Nanobody variants against a bacterial exonuclease domain-containing protein

Target, a bacterial exonuclease domain-containing protein or one domain of it: MLWPSPPWDEVVYWALDLETGGLDPRRDPIVAVGMVPLREGTVRLGESYQSLVRADGARAISAASVTAHQLVPGEVREAPPLEEVLGEIDRRLGDGVLLVHQAAIDVRFLRRAHRETGLRWPSPAVVDTVDLIVKAARKARFIDPAAQEHEPDLNLWAARARYGLPAYGAHDALTDAIATAELFLVLRRELGARTLRDLR

Starting nanobody: EVQLVESGGGLVQPGRSLTLSCAASGFTLSRRGVGWYRQAPGKQRELVAAIVLSNHNYADSVKGRFTISRDNAKNSIYLQMNSLRPEDTALYYCAAGKIRKLGDLYWGQGTQVTVSS

Here is the predicted structure of the unmutated complex.
Amino acid sequence: MLWPSPPWDEVVYWALDLETGGLDPRRDPIVAVGMVPLREGTVRLGESYQSLVRADGARAISAASVTAHQLVPGEVREAPPLEEVLGEIDRRLGDGVLLVHQAAIDVRFLRRAHRETGLRWPSPAVVDTVDLIVKAARKARFIDPAAQEHEPDLNLWAARARYGLPAYGAHDALTDAIATAELFLVLRRELGARTLRDLR
Amino acid sequence: EVQLVESGGGLVQPGRSLTLSCAASGFTLSRRGVGWYRQAPGKQRELVAAIVLSNHNYADSVKGRFTISRDNAKNSIYLQMNSLRPEDTALYYCAAGKIRKLGDLYWGQGTQVTVSS
């Protein structure tokens, strides 16, 4: 006998996206964060969170140049420090599920950031929309092998377009987190997932 | 101090009923997975009933006879055991854990249930 998995829509998910100063989680900084929760199967935009992350010197110049908000280095230098932003992330996440697109990247940045600030990584359960895209493609191939693409495009916006979701003009961290939450809801429906276990 | 305290065990005849209770102190049971385990002499501890949010599950050996319930206002868990059999004889443990880490459980001390003629 196993513990039952909770119903998928009774679990709180926090869709999260990061803007980073590069692709290397071991050296590149987190420069911005966006989060939005899903409660009872719905995206709760009024509970969203976004913030810049403080950087100084060369990091402030690099961070300002990569953000979608066209910031100057002074605005990045005056942002909340990393440990404060991580505290806000962890407080909102609580016992909820972390919902990300391509978890290996975002989780690596977050784990390193917690280590560098002396904060305990909360080790949340993670749902990755990339994994769900792959699952949905496998299900569709089983049903109709001739109609299925051989390799689904895992890019967030390509996946959204495949399911008829609208394109957004600005791609900041909060907009991307919202986009991830919307894609998750479509993928959950396509998979017929009933419990959290079905989504992991 | 975090505690789970079981009560309600005892000696009963086959076919009778017992209700086990488990009170939590030092933490709240809301939004946690909760369950009852049992361990007979010489056997491994086994999960017999569990609730995670609105979903629940029972071991096949107790299905239809046992009912797990939770009262968040009283911070307590219950196991109604009906139609008891000698093979239900065991030390019964209350357990609780975070939904994401149901491998890291808080445990009670246990309450003995003995079903014998």
């Amino acid at each position: 006998m196993l513990w039952p998995s909770p119903p998928w829509d009774e679990v709180v998910y926090w869709a999260l996206d990061l803007e980073t100063g590069g692709l290397d989680p071991r050296r590149d900084p987190i420069v911005a964060v966006g989060m939005v929760p899903l409660r009872e199967g719905t995206v709760r935009l009024g509970e969203s969170y976004q913030s810049l992350v403080r950087a100084d010197g060369a990091r402030a110049i690099s961070a300002a140049s990569v953000t979608a908000h066209q910031l100057v280095p002074g605005e990045v230098r005056e942002a909340p420090p990393l440990e404060e932003v991580l505290g806000e992330i962890d407080r909102r996440l609580g016992d909820g599920v972390l919902l990300v697109h391509q978890a290996a990247i975002d989780v690596r940045f977050l784990r390193r950031a917690h280590r560098e600030t002396g904060l305990r990584w909360p080790s949340p359960a993670v749902v990755d929309t990339v994994d769900l895209i792959v699952k949905a493609a496998r299900k569709a191939r089983f049903i109709d092998p001739a109609a299925q693409e051989h390799e689904p495009d895992l890019n967030l916006w390509a996946a959204r377009a495949r399911y008829g979701l609208p394109a957004y003009g600005a791609h900041d961290a909060l907009t991307d987190a919202i986009a991830t939450a919307e894609l998750f809801l479509v993928l959950r429906r396509e998979l017929g997932a009933r419990t959290l276990r079905d989504l992991r | 101090e975090v505690q789970l305290v079981e009560s309600g065990g005892g000696l009963v005849q086959p076919g009778r009923s017992l209700t086990l209770s488990c009170a939590a102190s030092g933490f709240t049971l809301s939004r946690r997975g909760v369950g009852w385990y049992r361990q007979a002499p010489g056997k491994q501890r086994e999960l017999v009933a569990a609730i995670v949010l609105s979903n629940h599950n029972y071991a096949d050996s107790v299905k239809g006879r046992f009912t797990i319930s939770r009262d968040n206002a009283k911070n307590s868990i219950y196991l109604q055991m009906n139609s008891l059999r000698p093979e239900d004889t065991a030390l019964y443990y209350c357990a609780a854990g975070k939904i994401r880490k149901l491998g890291d459980l808080y445990w009670g001390q246990g309450t003995q249930v003995t079903v014998s003629s």

The site consisted mostly of target loops: the proline-rich N-terminal stretch from Met1 to Pro7, a patch around Asp95 and Pro122 to Pro124, and also Glu10 in a helix. Target Trp3 lay among side chains from the binder's framework, CDR2 and CDR3. Numbering is sequential along each chain and follows no antibody scheme. All structures and effects on binding described here were computed, and none was measured.

The starting nanobody served as the first working design. Ala95Ser, at the base of its CDR3, was predicted to be severely damaging. The alanine had only grazed target Trp3, and the serine variant could not be placed on the target with confidence. A hydroxyl may have been unwelcome so near the hydrophobic surroundings of that ring.

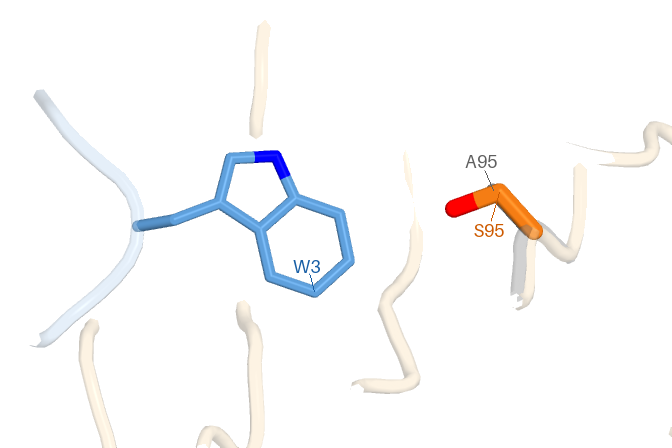
Ala95Ser is laid onto the earlier pose beside target Trp3, with the old side chain in gray, the new one in orange and the target in blue. Throughout, dashed lines are the polar contacts of just the one model drawn; only those that persist from model to model count as bonds in the text.

Leu53Tyr, in CDR2, was predicted to be tolerated, leaving the ranking about level. Tyrosine rested against target Pro6 and Glu10 as leucine had, while binder Ile99 lost its contact with Pro6. The position apparently had room for a ring without profiting from it, and leucine was retained.

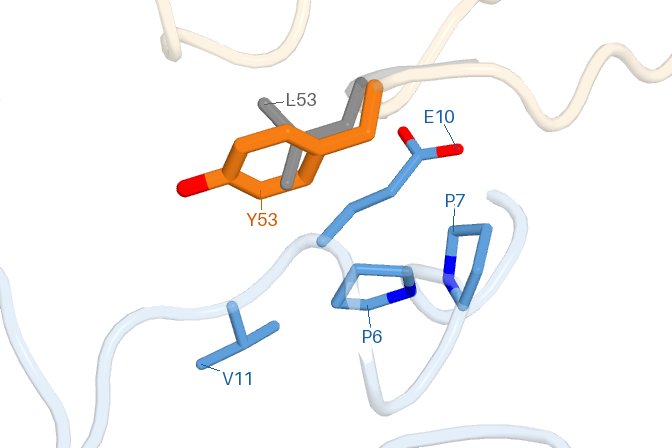
Leu53Tyr is shown with target Pro6, Pro7, Glu10 and Val11.

With Arg100Lys, in CDR3, predicted affinity was far lower. Arginine had formed a salt bridge with target Asp95, hydrogen-bonded to the backbone of Pro122 and Ser123, and lain against Pro124. The lysine design gave no reliable pose. Lysine keeps the charge, so the loss probably reflected arginine's reach and its flat guanidinium group, which can donate hydrogen bonds in several directions.

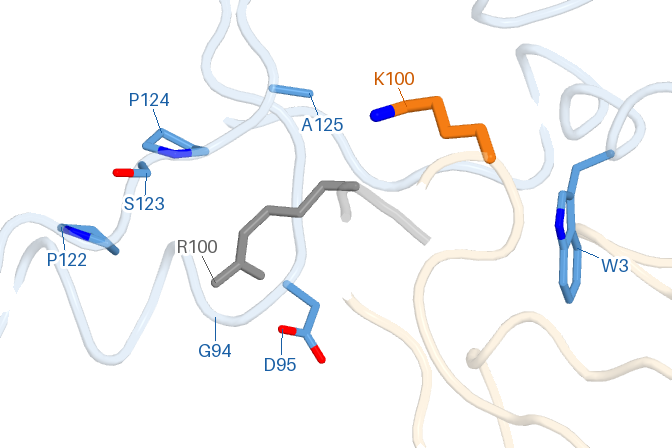
Arg100Lys is overlaid on the earlier pose among target residues including Asp95, Pro122, Ser123 and Pro124.

Lys98Tyr, in the same loop, underperformed badly in silico. Lysine had made only glancing contact with target Asp95, and the placement of the tyrosine variant was uncertain. Removing a positive charge near that carboxylate may have mattered, as may adding a rigid ring.

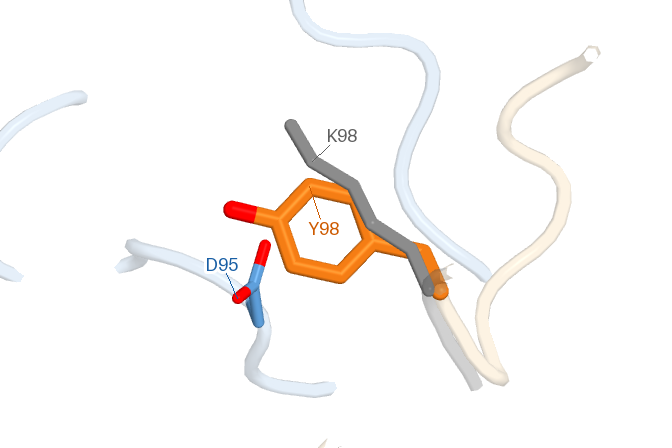
Lys98Tyr is laid onto the earlier pose near target Asp95.

The modelled interface deteriorated sharply with Gly35Arg, in CDR1. Glycine had been just within reach of target Trp3, and no convincing complex emerged with arginine. A long, charged side chain plausibly crowded the space that the tryptophan occupied.

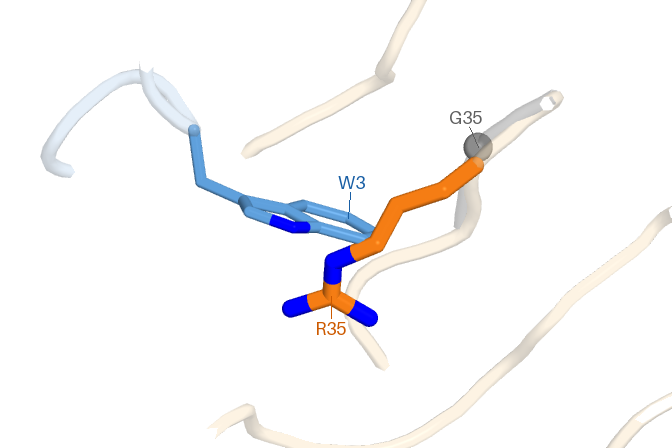
Gly35Arg is superimposed on the earlier pose with target Trp3.

Gly33Gln, two residues earlier, was predicted to be highly damaging. This glycine also lay at the fringe of target Trp3, and the variant had no dependable pose. Lack of room or a need for glycine's backbone freedom could account for this, though the contacts did not distinguish the two.

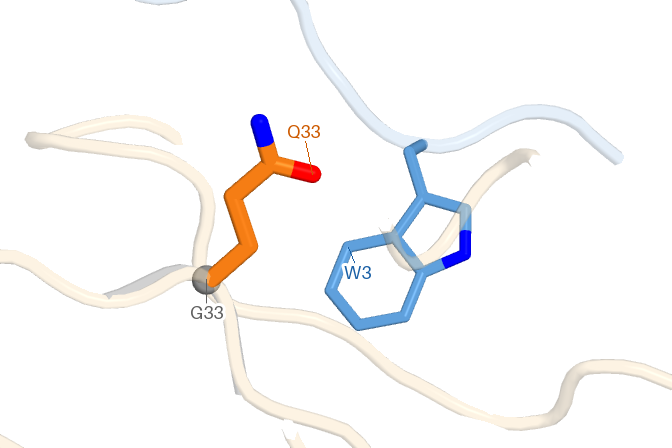
Gly33Gln is set on the earlier pose next to target Trp3.

Val34Gly, between those glycines, outperformed the working design in silico and replaced it. Both valine and glycine only brushed target Trp3, but nearby binder Arg32 gained a salt bridge with target Asp95. Removing the branched side chain may have let CDR1 settle differently against the target.

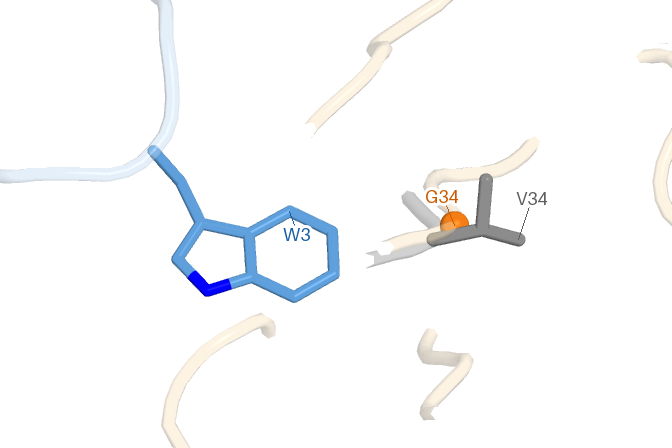
Val34Gly is shown with target Trp3.

Gly34Glu, at the same position, gave much lower predicted affinity, so glycine stayed. Where glycine had lightly touched target Trp3, glutamate left the complex without a trustworthy model. Glycine thus ranked above both a hydrophobic and an acidic residue, suggesting that small size or flexibility was what counted here.

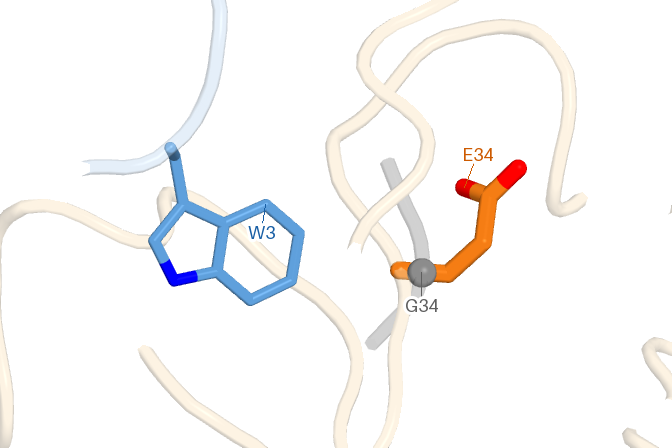
Gly34Glu is overlaid on the earlier pose beside target Trp3.

The modelled interface improved greatly with Lys101Ser, in CDR3, and the edit was carried forward alongside Gly34. Neither lysine nor serine kept a steady contact with the target, so the contacts did not explain the gain. One possibility is that less positive charge suited a loop already rich in it, facing a target with many arginines.

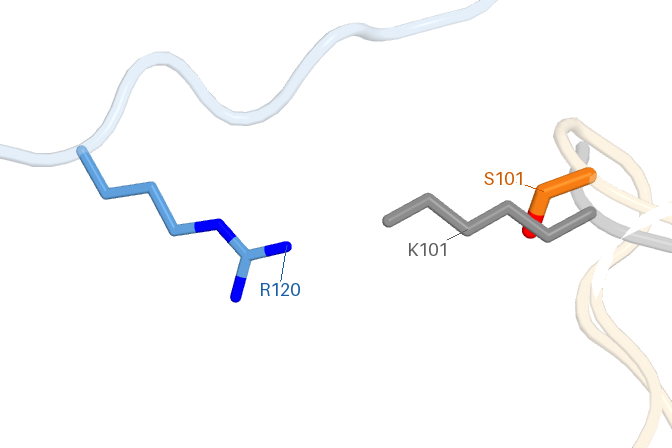
Lys101Ser is shown with target Arg120.

Asn55Leu, in CDR2, underperformed the new working design by a wide margin in silico. Asparagine had hydrogen-bonded to the backbone of target Ser5 and leaned on Pro7, whereas the leucine design could not be positioned reliably. Leucine is similar in size but cannot form that side-chain bond, which probably contributed.

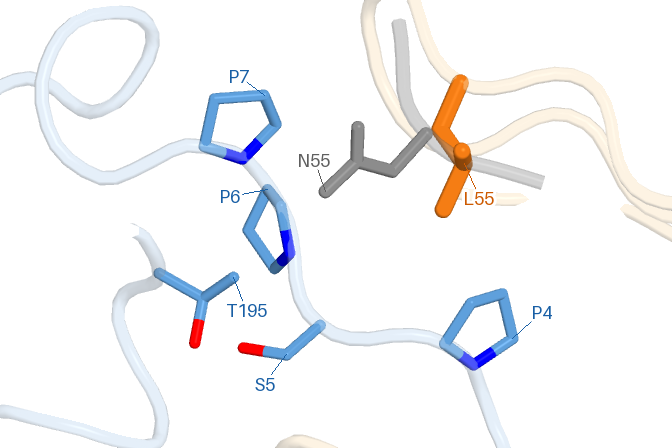
Asn55Leu is shown with target Pro4, Ser5, Pro6, Pro7 and Thr195.

Arg32Gly, in CDR1, was predicted to be advantageous and joined the working design. The salt bridge to target Asp95 disappeared, and glycine made no lasting contact of its own. In the binder's framework, however, Tyr37 gained packing against target Trp3, and Leu47 against target Leu2. A more flexible CDR1 may have allowed a closer fit around the target's N-terminus. The result also cast doubt on that salt bridge as the reason Val34Gly had helped.

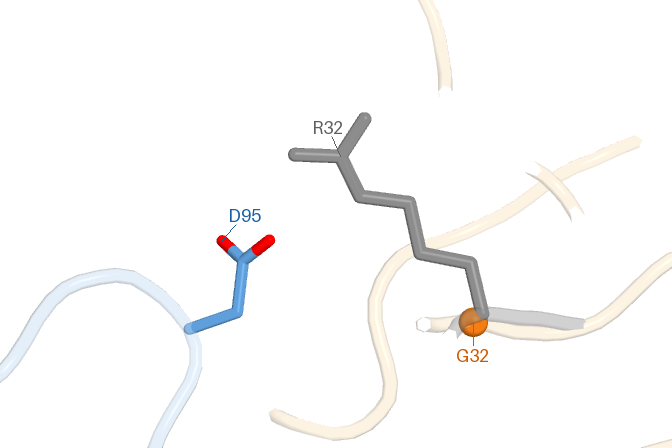
Arg32Gly is shown with target Asp95.

Predicted affinity fell steeply with Leu105Phe, in CDR3. Both side chains lay against target Trp3, so no lost contact accounted for the drop. The larger, flat phenyl ring may have matched the space beside the indole less well than leucine did.

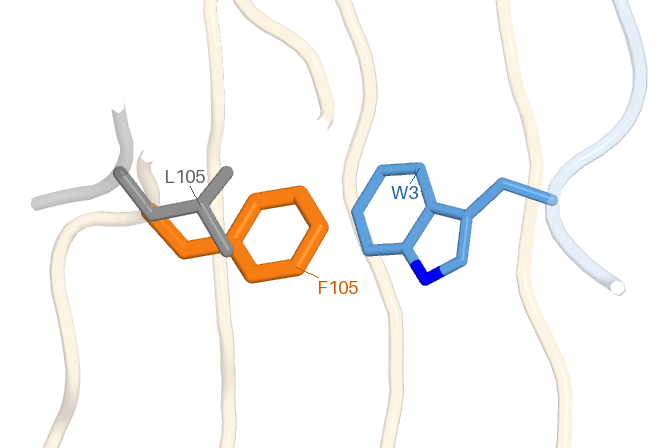
Leu105Phe is shown with target Trp3.

Ser54Gly, in CDR2, was predicted to be very damaging. Serine had hydrogen-bonded to target Glu10 through both its backbone and its hydroxyl, and the glycine design found no well-defined placement. Losing the hydroxyl likely removed a partner for the carboxylate, and a looser loop may have disturbed the backbone bond too.

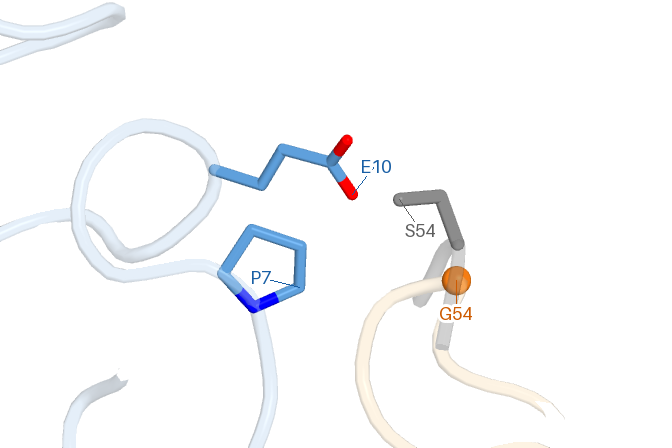
Ser54Gly is laid onto the earlier pose with target Pro7 and Glu10.

Asn57Gln, further along CDR2, underperformed in silico. Glutamine preserved the packing against target Met1 and Pro4 but lost the hydrogen bond to the backbone of Leu2, and binder Leu47 also lost contact with Leu2. The extra methylene presumably carried the amide out of position.

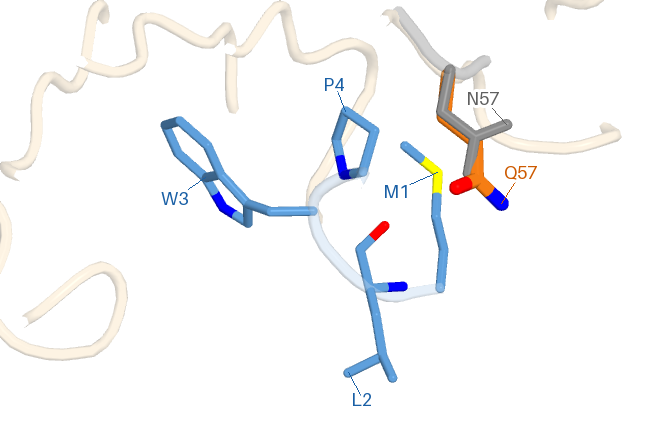
Asn57Gln is shown with target Met1, Leu2, Trp3 and Pro4.

With Asn55Arg, in CDR2, the modelled interface deteriorated greatly, and asparagine was kept. Arginine retained the bond to the backbone of target Ser5 and the contact with Pro7, and even added Pro4, so the contacts offered no explanation. Together with the leucine result, this suggested that the position needed a compact, neutral, polar side chain, and that the hydrogen bond alone was not enough.

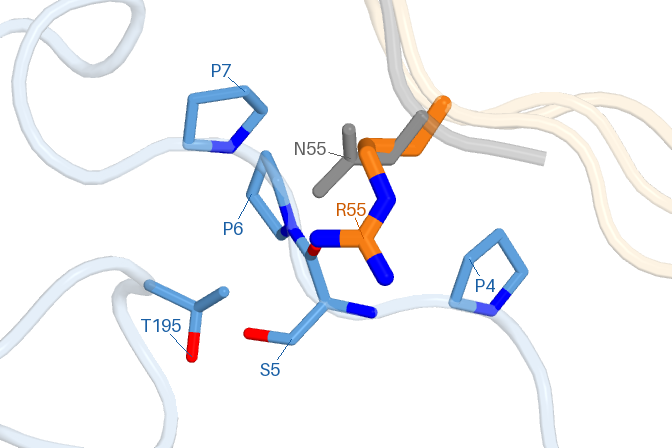
Asn55Arg is shown with target Pro4, Ser5, Pro6, Pro7 and Thr195.

The best design overall combined Arg32Gly, Val34Gly and Lys101Ser: EVQLVESGGGLVQPGRSLTLSCAASGFTLSRGGGGWYRQAPGKQRELVAAIVLSNHNYADSVKGRFTISRDNAKNSIYLQMNSLRPEDTALYYCAAGKIRSLGDLYWGQGTQVTVSS

It far outperformed the starting nanobody in silico, and its interface was predicted with confidence, although none of the edited residues was a substantial contact. CDR3 engaged the target differently than at the start. Binder Lys98 now formed the salt bridge with target Asp95, while binder Arg100 hydrogen-bonded to the backbone of target Gly94 and rested on Pro124 and Ala125.

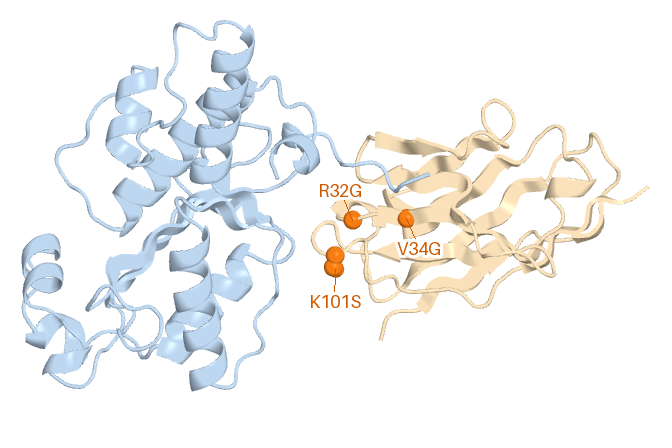
The whole final complex is shown with the target in pale blue, the binder in pale orange and the side chains that differ from the start as orange spheres.

For this target, the predictions favored a snug, largely hydrophobic seat for target Trp3, built from binder Leu47, Ala50, Val52, Leu102 and Leu105, with Tyr37 adding a hydrogen bond. In CDR2 they favored short polar residues: Ser54 for target Glu10, and Asn55 and Asn57 for the target's N-terminal backbone. Binder position 53 accepted leucine or tyrosine. The patch around target Asp95 was best served by binder Lys98 and Arg100, and the supporting binder positions by glycine from 32 to 35, alanine at 95 and serine at 101. The predictions disfavored added bulk or polarity beside target Trp3, longer or nonpolar replacements for the hydrogen-bonding residues of CDR2, and lysine in place of Arg100.